User: What does a binder have to solve on a surface where greasy side chains sit right beside charged ones? Burying the greasy ones calls for apolar contact, yet each charge nearby wants an opposite partner or at least no clash. The case here is the U6 snRNA-associated Sm-like protein LSm8 from Neocallimastigaceae, with a nanobody as the binder.
Target sequence: MANLQDYVDQHISVITNDGRVIIGVLKGYDQATNIILEHSVERIFRPTEGVESSELGLHIIRGDNIAIVGQIDVEEDESIDWSLVQANPILPVNYNLK
Starting nanobody: EVQLVESGGGLVQAGGSLRLSCVASGINVEDDGLAWYRQPPGNERDWVATIFDTLPAYADSVKGRFTVSRDNAKNTLYLQMNSLEPEDTATYYCWDHDNKIWGQGTLVTVSS

Reply: The site on the target is mostly strand. Ile36, Leu58 and Ile60 offer apolar surface, while Lys27, Asp30, Glu38 and Arg62 bring charge, and Asn34 and His59 can hydrogen-bond. Everything discussed here, structures and rankings alike, is the output of a structure prediction model, and no experiment has tested it. Binder numbers simply count along the chain, so they differ from standard antibody numbering.

In the starting model, the binder's Thr50, Phe52, Leu55 and Ala57, all in CDR2, pack against the target, joined by Trp47 from the framework. Binder Asp98 in CDR3 forms a salt bridge with target Arg62, and framework Asp60 forms one with target Lys27. His97, also in CDR3, hydrogen-bonds to target His59 and to the backbone of Ile60. One awkward spot is binder Asp53, which lies near target Asp30, acid against acid.

User: The first trial makes three substitutions: glutamate in place of Asp31 in CDR1, and serine in place of Thr54 and tryptophan in place of Leu55 in CDR2. What happens?

Reply: The trio is predicted to impair binding, so the working design stays as it is. Before the change, Leu55 packs on target Gly28, Tyr29 and Ile36, while Asp31 and Thr54 make only marginal contact with Arg62 and Asp30. Afterwards the model settles on no reliable pose, so there are no new contacts to read. Tryptophan is much bulkier than leucine, and it may not fit where Leu55 sat, but the three changes came together and none can be singled out.

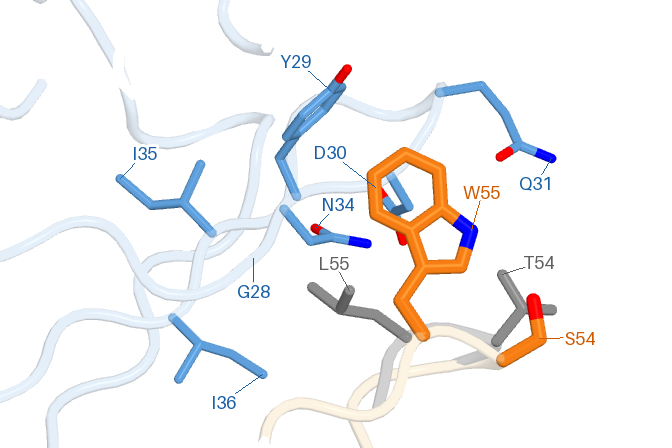
Tryptophan in place of Leu55 and serine in place of Thr54 (orange, old side chains gray), laid onto the earlier design's pose near target Asn34, Ile35 and Ile36 (blue). These views use one predicted model apiece and draw its polar contacts as dashes; the description keeps to bonds found in a majority of the models.

User: Next, a single substitution in CDR2: leucine in place of Phe52. Does a smaller apolar side chain serve there?

Reply: By the score this variant is inferior, and Phe52 is kept. The phenylalanine packs on target Asn34, Ile60 and Arg62. With leucine, the prediction no longer gives a dependable pose. Leucine is still apolar, so a loss of greasy character is not the answer, and the contacts do not explain the drop.

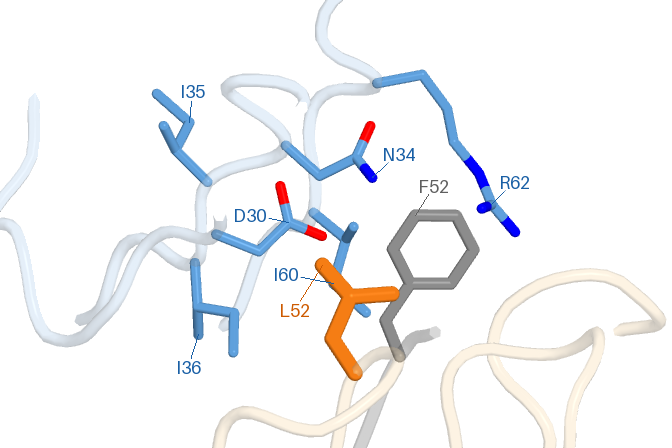
Leucine in place of Phe52, shown with target Asn34, Ile60 and Arg62.

User: Then position 52 again, with valine in place of Phe52, together with aspartate in place of Asn28 in CDR1?

Reply: Predicted binding is about the same, so neither substitution is carried forward. Valine still packs on target Ile60 and Arg62, and it exchanges Asn34 for Ile36. That is a reasonable trade, probably because a small apolar side chain suits an isoleucine neighbor. Residue 28 has no steady contact with the target as either asparagine or aspartate.

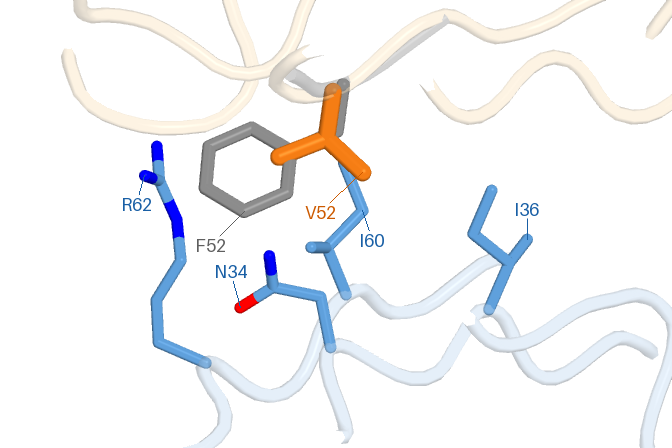
Valine in place of Phe52, shown with target Asn34, Ile36, Ile60 and Arg62.

User: What about tyrosine in place of Phe52, paired with aspartate in place of Gly33 in CDR1?

Reply: This pair is predicted to destabilize the complex severely, and the working design is unchanged. Gly33 makes slight contact with target Ile60, and Phe52 has the packing already described. Neither new residue can be placed with confidence. Aspartate puts a charge beside an apolar isoleucine, which is a likely burden, though tyrosine's added hydroxyl could also contribute and the trial does not separate them.

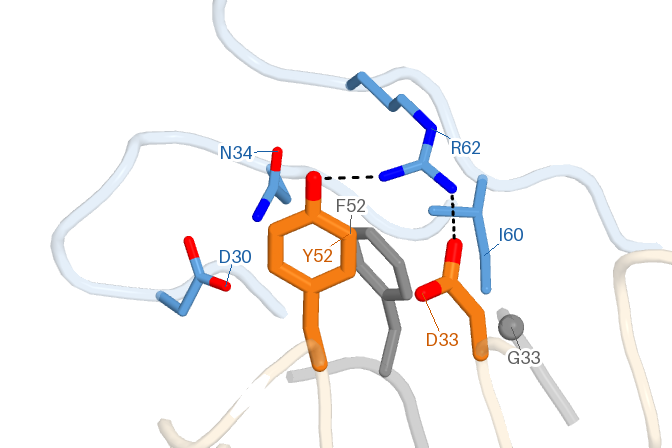
Tyrosine in place of Phe52 and aspartate in place of Gly33, shown with target Asp30, Asn34, Ile60 and Arg62.

User: Another trio: asparagine in place of Asp31 and proline in place of Gly33, both in CDR1, with arginine in place of Thr50 in CDR2?

Reply: The modelled interface deteriorates badly, and none of the three is kept. Thr50 is the best connected of the old residues, packing on target Ile36, Leu58 and Ile60; Asp31 and Gly33 only graze Arg62 and Ile60. The variant yields no trustworthy pose. A long, charged arginine is probably a poor match for three apolar neighbors, but the CDR1 changes may share the blame.

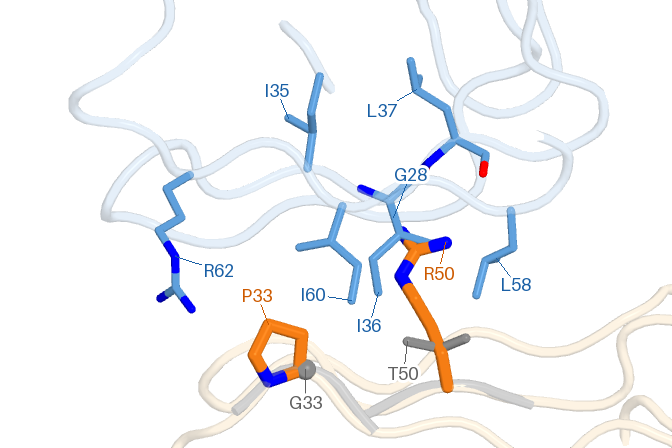
Arginine in place of Thr50 and proline in place of Gly33, laid onto the earlier design's pose near target Ile36, Leu58 and Ile60.

User: Now three substitutions within CDR2: valine in place of Phe52, alanine in place of Thr54 and threonine in place of Pro56?

Reply: Together they are predicted to improve binding, and all three enter the working design. Val52 packs on target Ile36, Ile60 and Arg62, where Phe52 had reached Asn34 instead of Ile36. Leu55, itself unchanged, gains packing on Asn34 and Ile35. There are costs: Thr50 no longer packs on Leu58, and His97 loses its hydrogen bond to His59. Residue 54 still makes only slight contact with Asp30, and residue 56 makes none that lasts. The wider packing of Leu55 may account for the gain. Valine at 52 was roughly neutral when paired with aspartate at 28, so it may not be enough alone, but the trio is not resolved further.

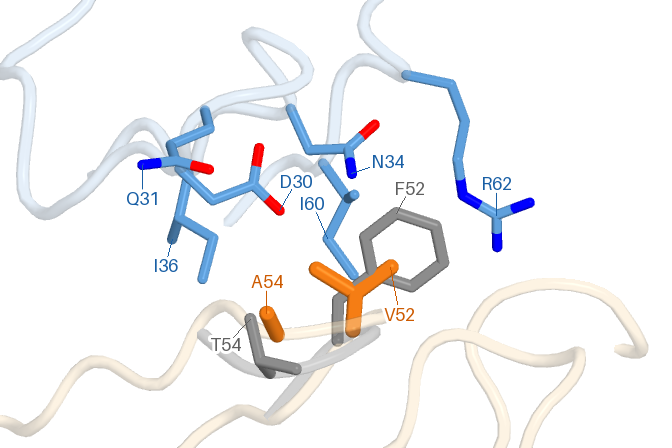
Valine in place of Phe52 and alanine in place of Thr54, shown with target Asp30, Asn34, Ile36, Ile60 and Arg62.

User: On that new background, what does phenylalanine in place of Tyr58, at the end of CDR2, do?

Reply: It makes next to no difference to predicted binding, and Tyr58 stays. Both side chains make only marginal contact with target Lys27. The substitution removes a hydroxyl and keeps the aromatic ring, and that hydroxyl seems to matter little here.

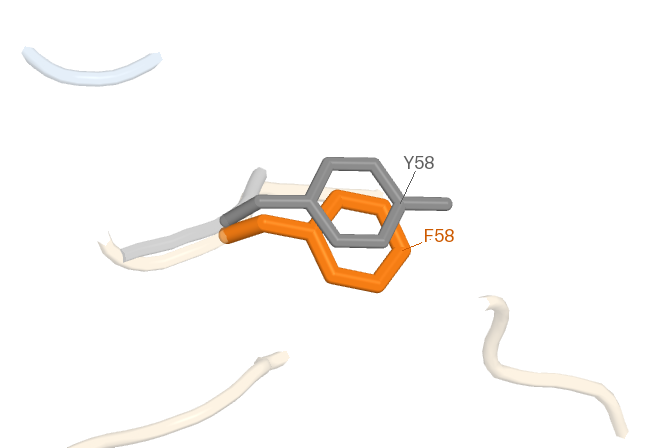
Phenylalanine in place of Tyr58, with no target residue close enough to be drawn.

User: The following trial spans all three loops: alanine in place of Gly33, proline in place of Asp53 and arginine in place of Asp98.

Reply: The complex is predicted to be strongly destabilized, so all three are dropped. In the working design Asp98 holds its salt bridge with target Arg62. Asp53 hydrogen-bonds to Asn34 despite lying near Asp30, and Gly33 lightly touches Ile60 and Arg62. No pose of the variant is reliable. Arginine at 98 would set positive against positive at Arg62, a likely cause of trouble, although the other two changes cannot be cleared.

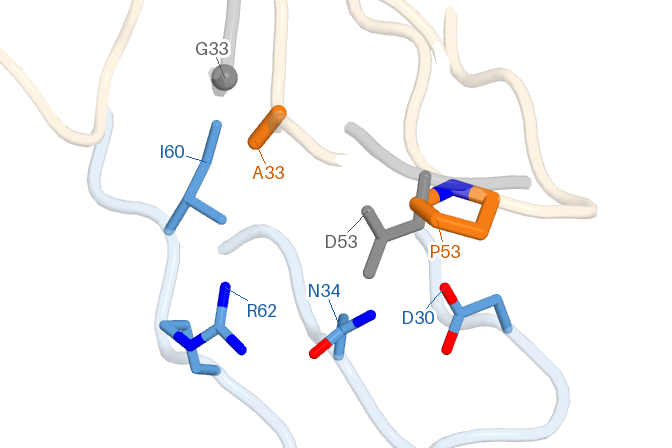
Proline in place of Asp53 and alanine in place of Gly33, shown with target Asp30, Asn34, Ile60 and Arg62.

User: And aspartate in place of Asn28 in CDR1, this time by itself?

Reply: Binding is predicted to hold level, and Asn28 remains. Neither residue makes a steady contact with the target, so an added negative charge at this spot apparently has little to act on.

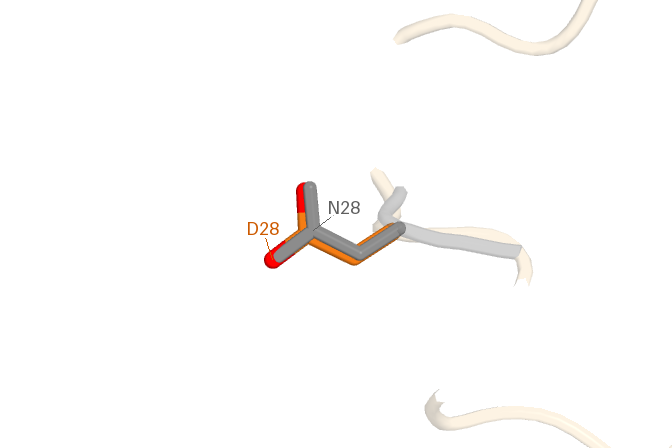
Aspartate in place of Asn28, with no target residue close enough to be drawn.

User: Suppose threonine replaces Asn28 and alanine replaces Gly33 in CDR1, while glutamate replaces Ala54 in CDR2?

Reply: This combination is inferior by the score, and the working design stands. Ala33 does gain packing on target Ile60. Elsewhere contacts fall away: Val52 no longer packs on Ile36, and Leu55 loses Asn34 and Ile35. Glu54 has no steady contact, where Ala54 had a slight one with Asp30. Repulsion between glutamate and that aspartate is a plausible reason, but the trial does not isolate it.

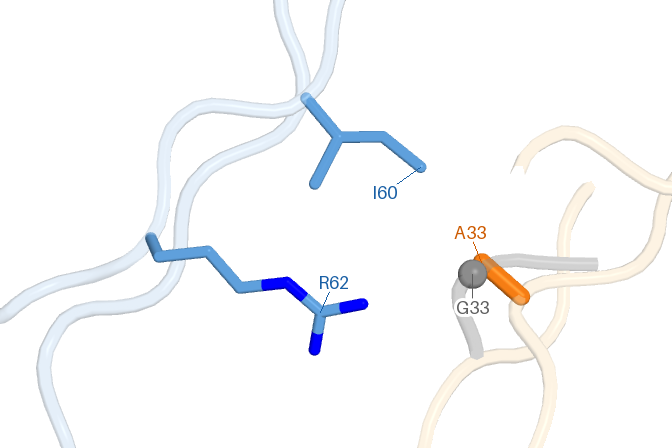
Alanine in place of Gly33, shown with target Ile60 and Arg62.

User: What if alanine stands in place of Asp98 in CDR3, with nothing else altered?

Reply: That is predicted to impair binding, and Asp98 is retained. The aspartate's salt bridge with target Arg62 disappears, and alanine makes no steady contact in its stead. Since this is the only substitution, the loss can be assigned to position 98, and the missing opposite charge is the likely reason.

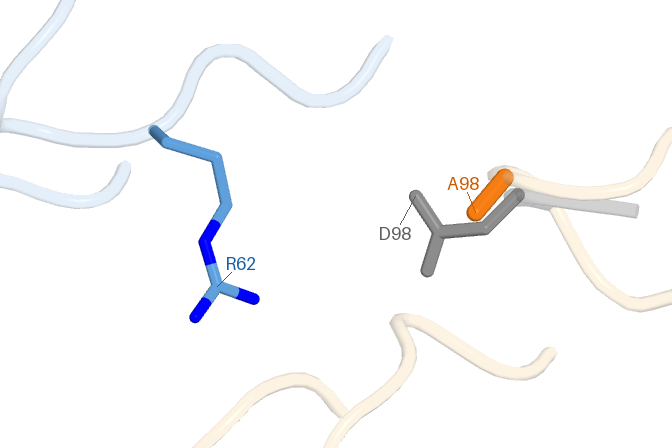
Alanine in place of Asp98, shown with target Arg62.

User: Next come tryptophan in place of Asp32 in CDR1 and valine in place of Leu55 in CDR2.

Reply: The modelled interface suffers a large setback, and both are rejected. Leu55 is by now widely engaged, packing on target Gly28, Tyr29, Asp30, Asn34, Ile35 and Ile36, whereas Asp32 only brushes Arg62. The model gives no firm pose for the pair. Valine is shorter than leucine and may not cover as much of that surface, but the bulky tryptophan could be just as responsible.

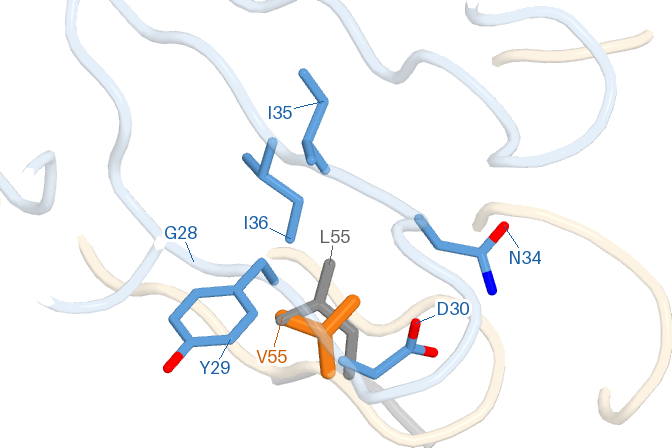
Valine in place of Leu55, shown with target Gly28, Tyr29, Asp30, Asn34, Ile35 and Ile36.

User: How does tyrosine in place of Asp53 in CDR2 fare?

Reply: It is predicted to stabilize the complex, and Tyr53 joins the working design. Asp53 hydrogen-bonded to target Asn34 but sat close to Asp30, with like charges facing each other. Tyr53 packs on Asn34 and hydrogen-bonds to Arg62. Two other contacts appear as well: the backbone of binder Asp31 hydrogen-bonds to Arg62, and His97 hydrogen-bonds to His59 again. Taking a negative charge away from Asp30 probably helps, and here a single substitution carries the gain.

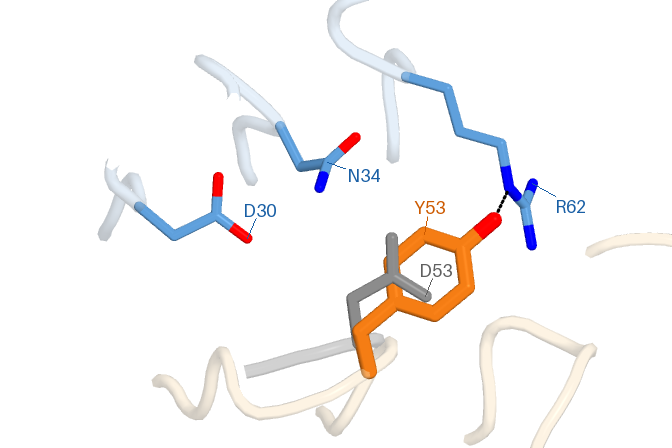
Tyrosine in place of Asp53, shown with target Asp30, Asn34 and Arg62.

User: Then phenylalanine in place of Tyr58 comes back, now with aspartate in place of Lys100 in CDR3?

Reply: The pair is superior by the score, so Phe58 and Asp100 are both carried forward. Their own contacts say little about why: Phe58 still only grazes target Lys27, and residue 100 has no steady contact before or after. The one gain is elsewhere, with binder Trp95 now packing on Leu58. Phenylalanine at 58 was neutral alone on an earlier background, which hints at a role for Asp100 without proving it.

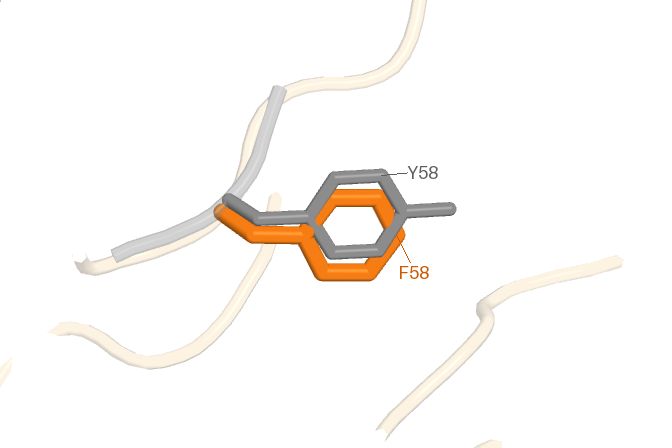
Phenylalanine in place of Tyr58, with no target residue close enough to be drawn.

User: What follows from threonine in place of Tyr53 in CDR2 and phenylalanine in place of His97 in CDR3?

Reply: Predicted binding gets worse, and Tyr53 and His97 stay. Thr53 gives up the packing on target Asn34 and the hydrogen bond to Arg62, and gains one to Asp30. Phe97 still packs on His59 and Ile60 but loses the hydrogen bonds to His59 and to the backbone of Ile60. Trp95 also comes off Leu58. Phenylalanine cannot replace histidine's polar contacts, which probably hurts, though the share of each substitution is unknown.

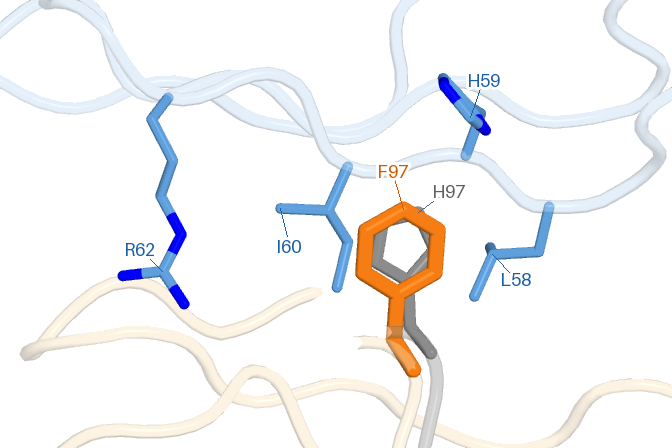
Phenylalanine in place of His97, shown with target Leu58, His59, Ile60 and Arg62.

User: And a subtle one in CDR1, isoleucine in place of Leu34?

Reply: The prediction shows no real change, so Leu34 is kept. Either side chain touches target Ile60 only lightly. Trp95 loses its packing on Leu58, and binder Asp60 comes near target Asp9, a like-charge approach, yet the ranking hardly moves. The two residues are similar in size and equally apolar, which fits.

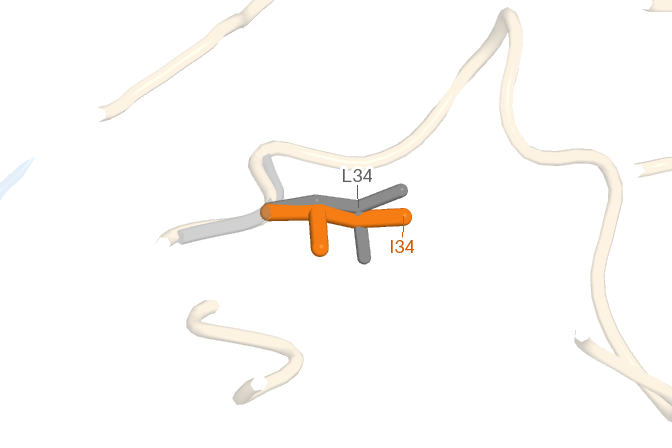
Isoleucine in place of Leu34, with no target residue close enough to be drawn.

User: What about arginine in place of Gly33 in CDR1 with aspartate in place of Thr50 in CDR2?

Reply: It is predicted to impair binding greatly, and neither is adopted. Thr50 packs on target Ile36, Leu58 and Ile60, and Gly33 lightly touches Ile60 and Arg62. Once more the variant has no pose worth reading. A charge at 50 faces apolar neighbors, and arginine at 33 comes near a target arginine; either could be the problem.

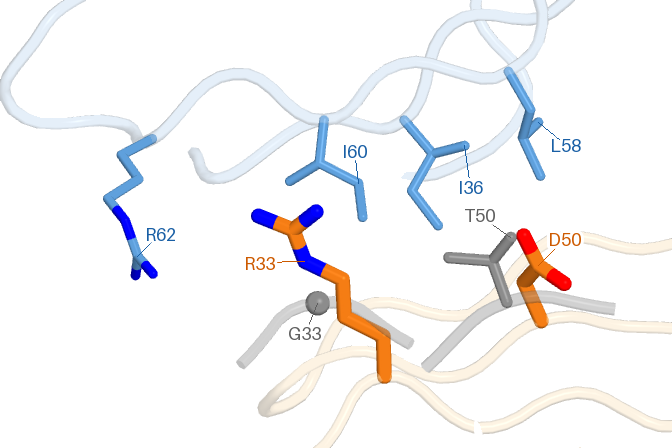
Aspartate in place of Thr50 and arginine in place of Gly33, shown with target Ile36, Leu58, Ile60 and Arg62.

User: Position 34 once more: glycine in place of Leu34?

Reply: The complex is predicted to be far less stable, and Leu34 remains. Its light contact with target Ile60 vanishes, but the larger losses lie elsewhere: Thr50 no longer packs on Leu58 or Ile60, and the backbone of Asp31 loses its hydrogen bond to Arg62. Ala54 gains contacts with Asp30 that do not make up for this. Glycine has no side chain to fill leucine's space, so Leu34 probably matters more for supporting its neighbors than for touching the target.

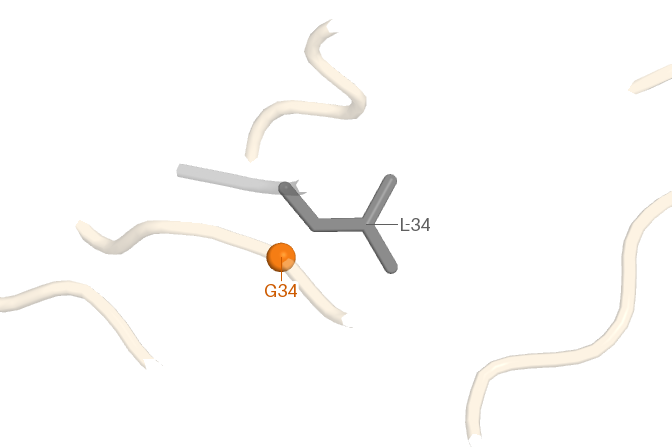
Glycine in place of Leu34, with no target residue close enough to be drawn.

User: Which design stands at the end, and what does this target want from a binder?

Reply: The overall best is the working design after Phe58 and Asp100 were added, and it is predicted to be far better than the start. It carries Val52, Tyr53, Ala54, Thr56, Phe58 and Asp100.
Final design: EVQLVESGGGLVQAGGSLRLSCVASGINVEDDGLAWYRQPPGNERDWVATIVYALTAFADSVKGRFTVSRDNAKNTLYLQMNSLEPEDTATYYCWDHDNDIWGQGTLVTVSS

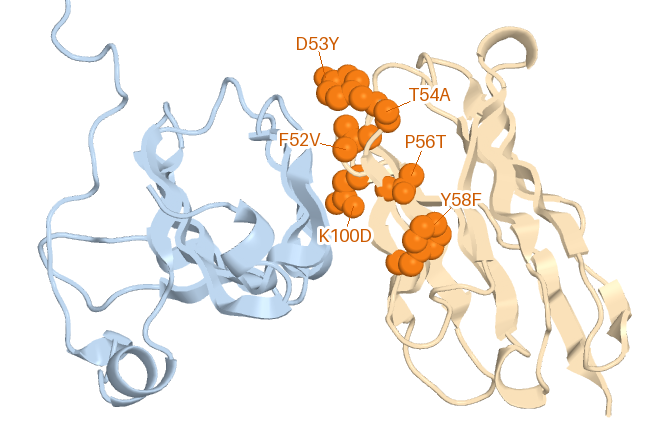
The whole final complex, with the target pale blue, the binder pale orange and the side chains that differ from the start as orange spheres.

The predictions favor apolar or small side chains in CDR2 against the target's Ile36, Leu58 and Ile60. Position 50 suits threonine, and both trials that put a charge there fail badly, though always with other changes. At 52, valine works in the final design, while leucine alone does worse. Leucine at 55 is worth keeping: the larger tryptophan and the smaller valine both appear in losing combinations.

Near target Arg62, the predictions favor a negative charge at 98, the clearest single lesson of loss, and tyrosine at 53, the clearest of gain. Near target Asp30, they favor avoiding further acid. Histidine at 97 supplies hydrogen bonds as well as packing, so it looks worth retaining. Trp47, Ala57 and Asp60 also contribute contacts, but no trial changes them.

In CDR1, leucine or isoleucine serves at 34 and glycine does not. Every replacement of Gly33 sits in a losing combination, so caution is sensible there, without a firm verdict. Position 28 tolerates aspartate, and the benefit seen with Asp100 remains unexplained by contacts.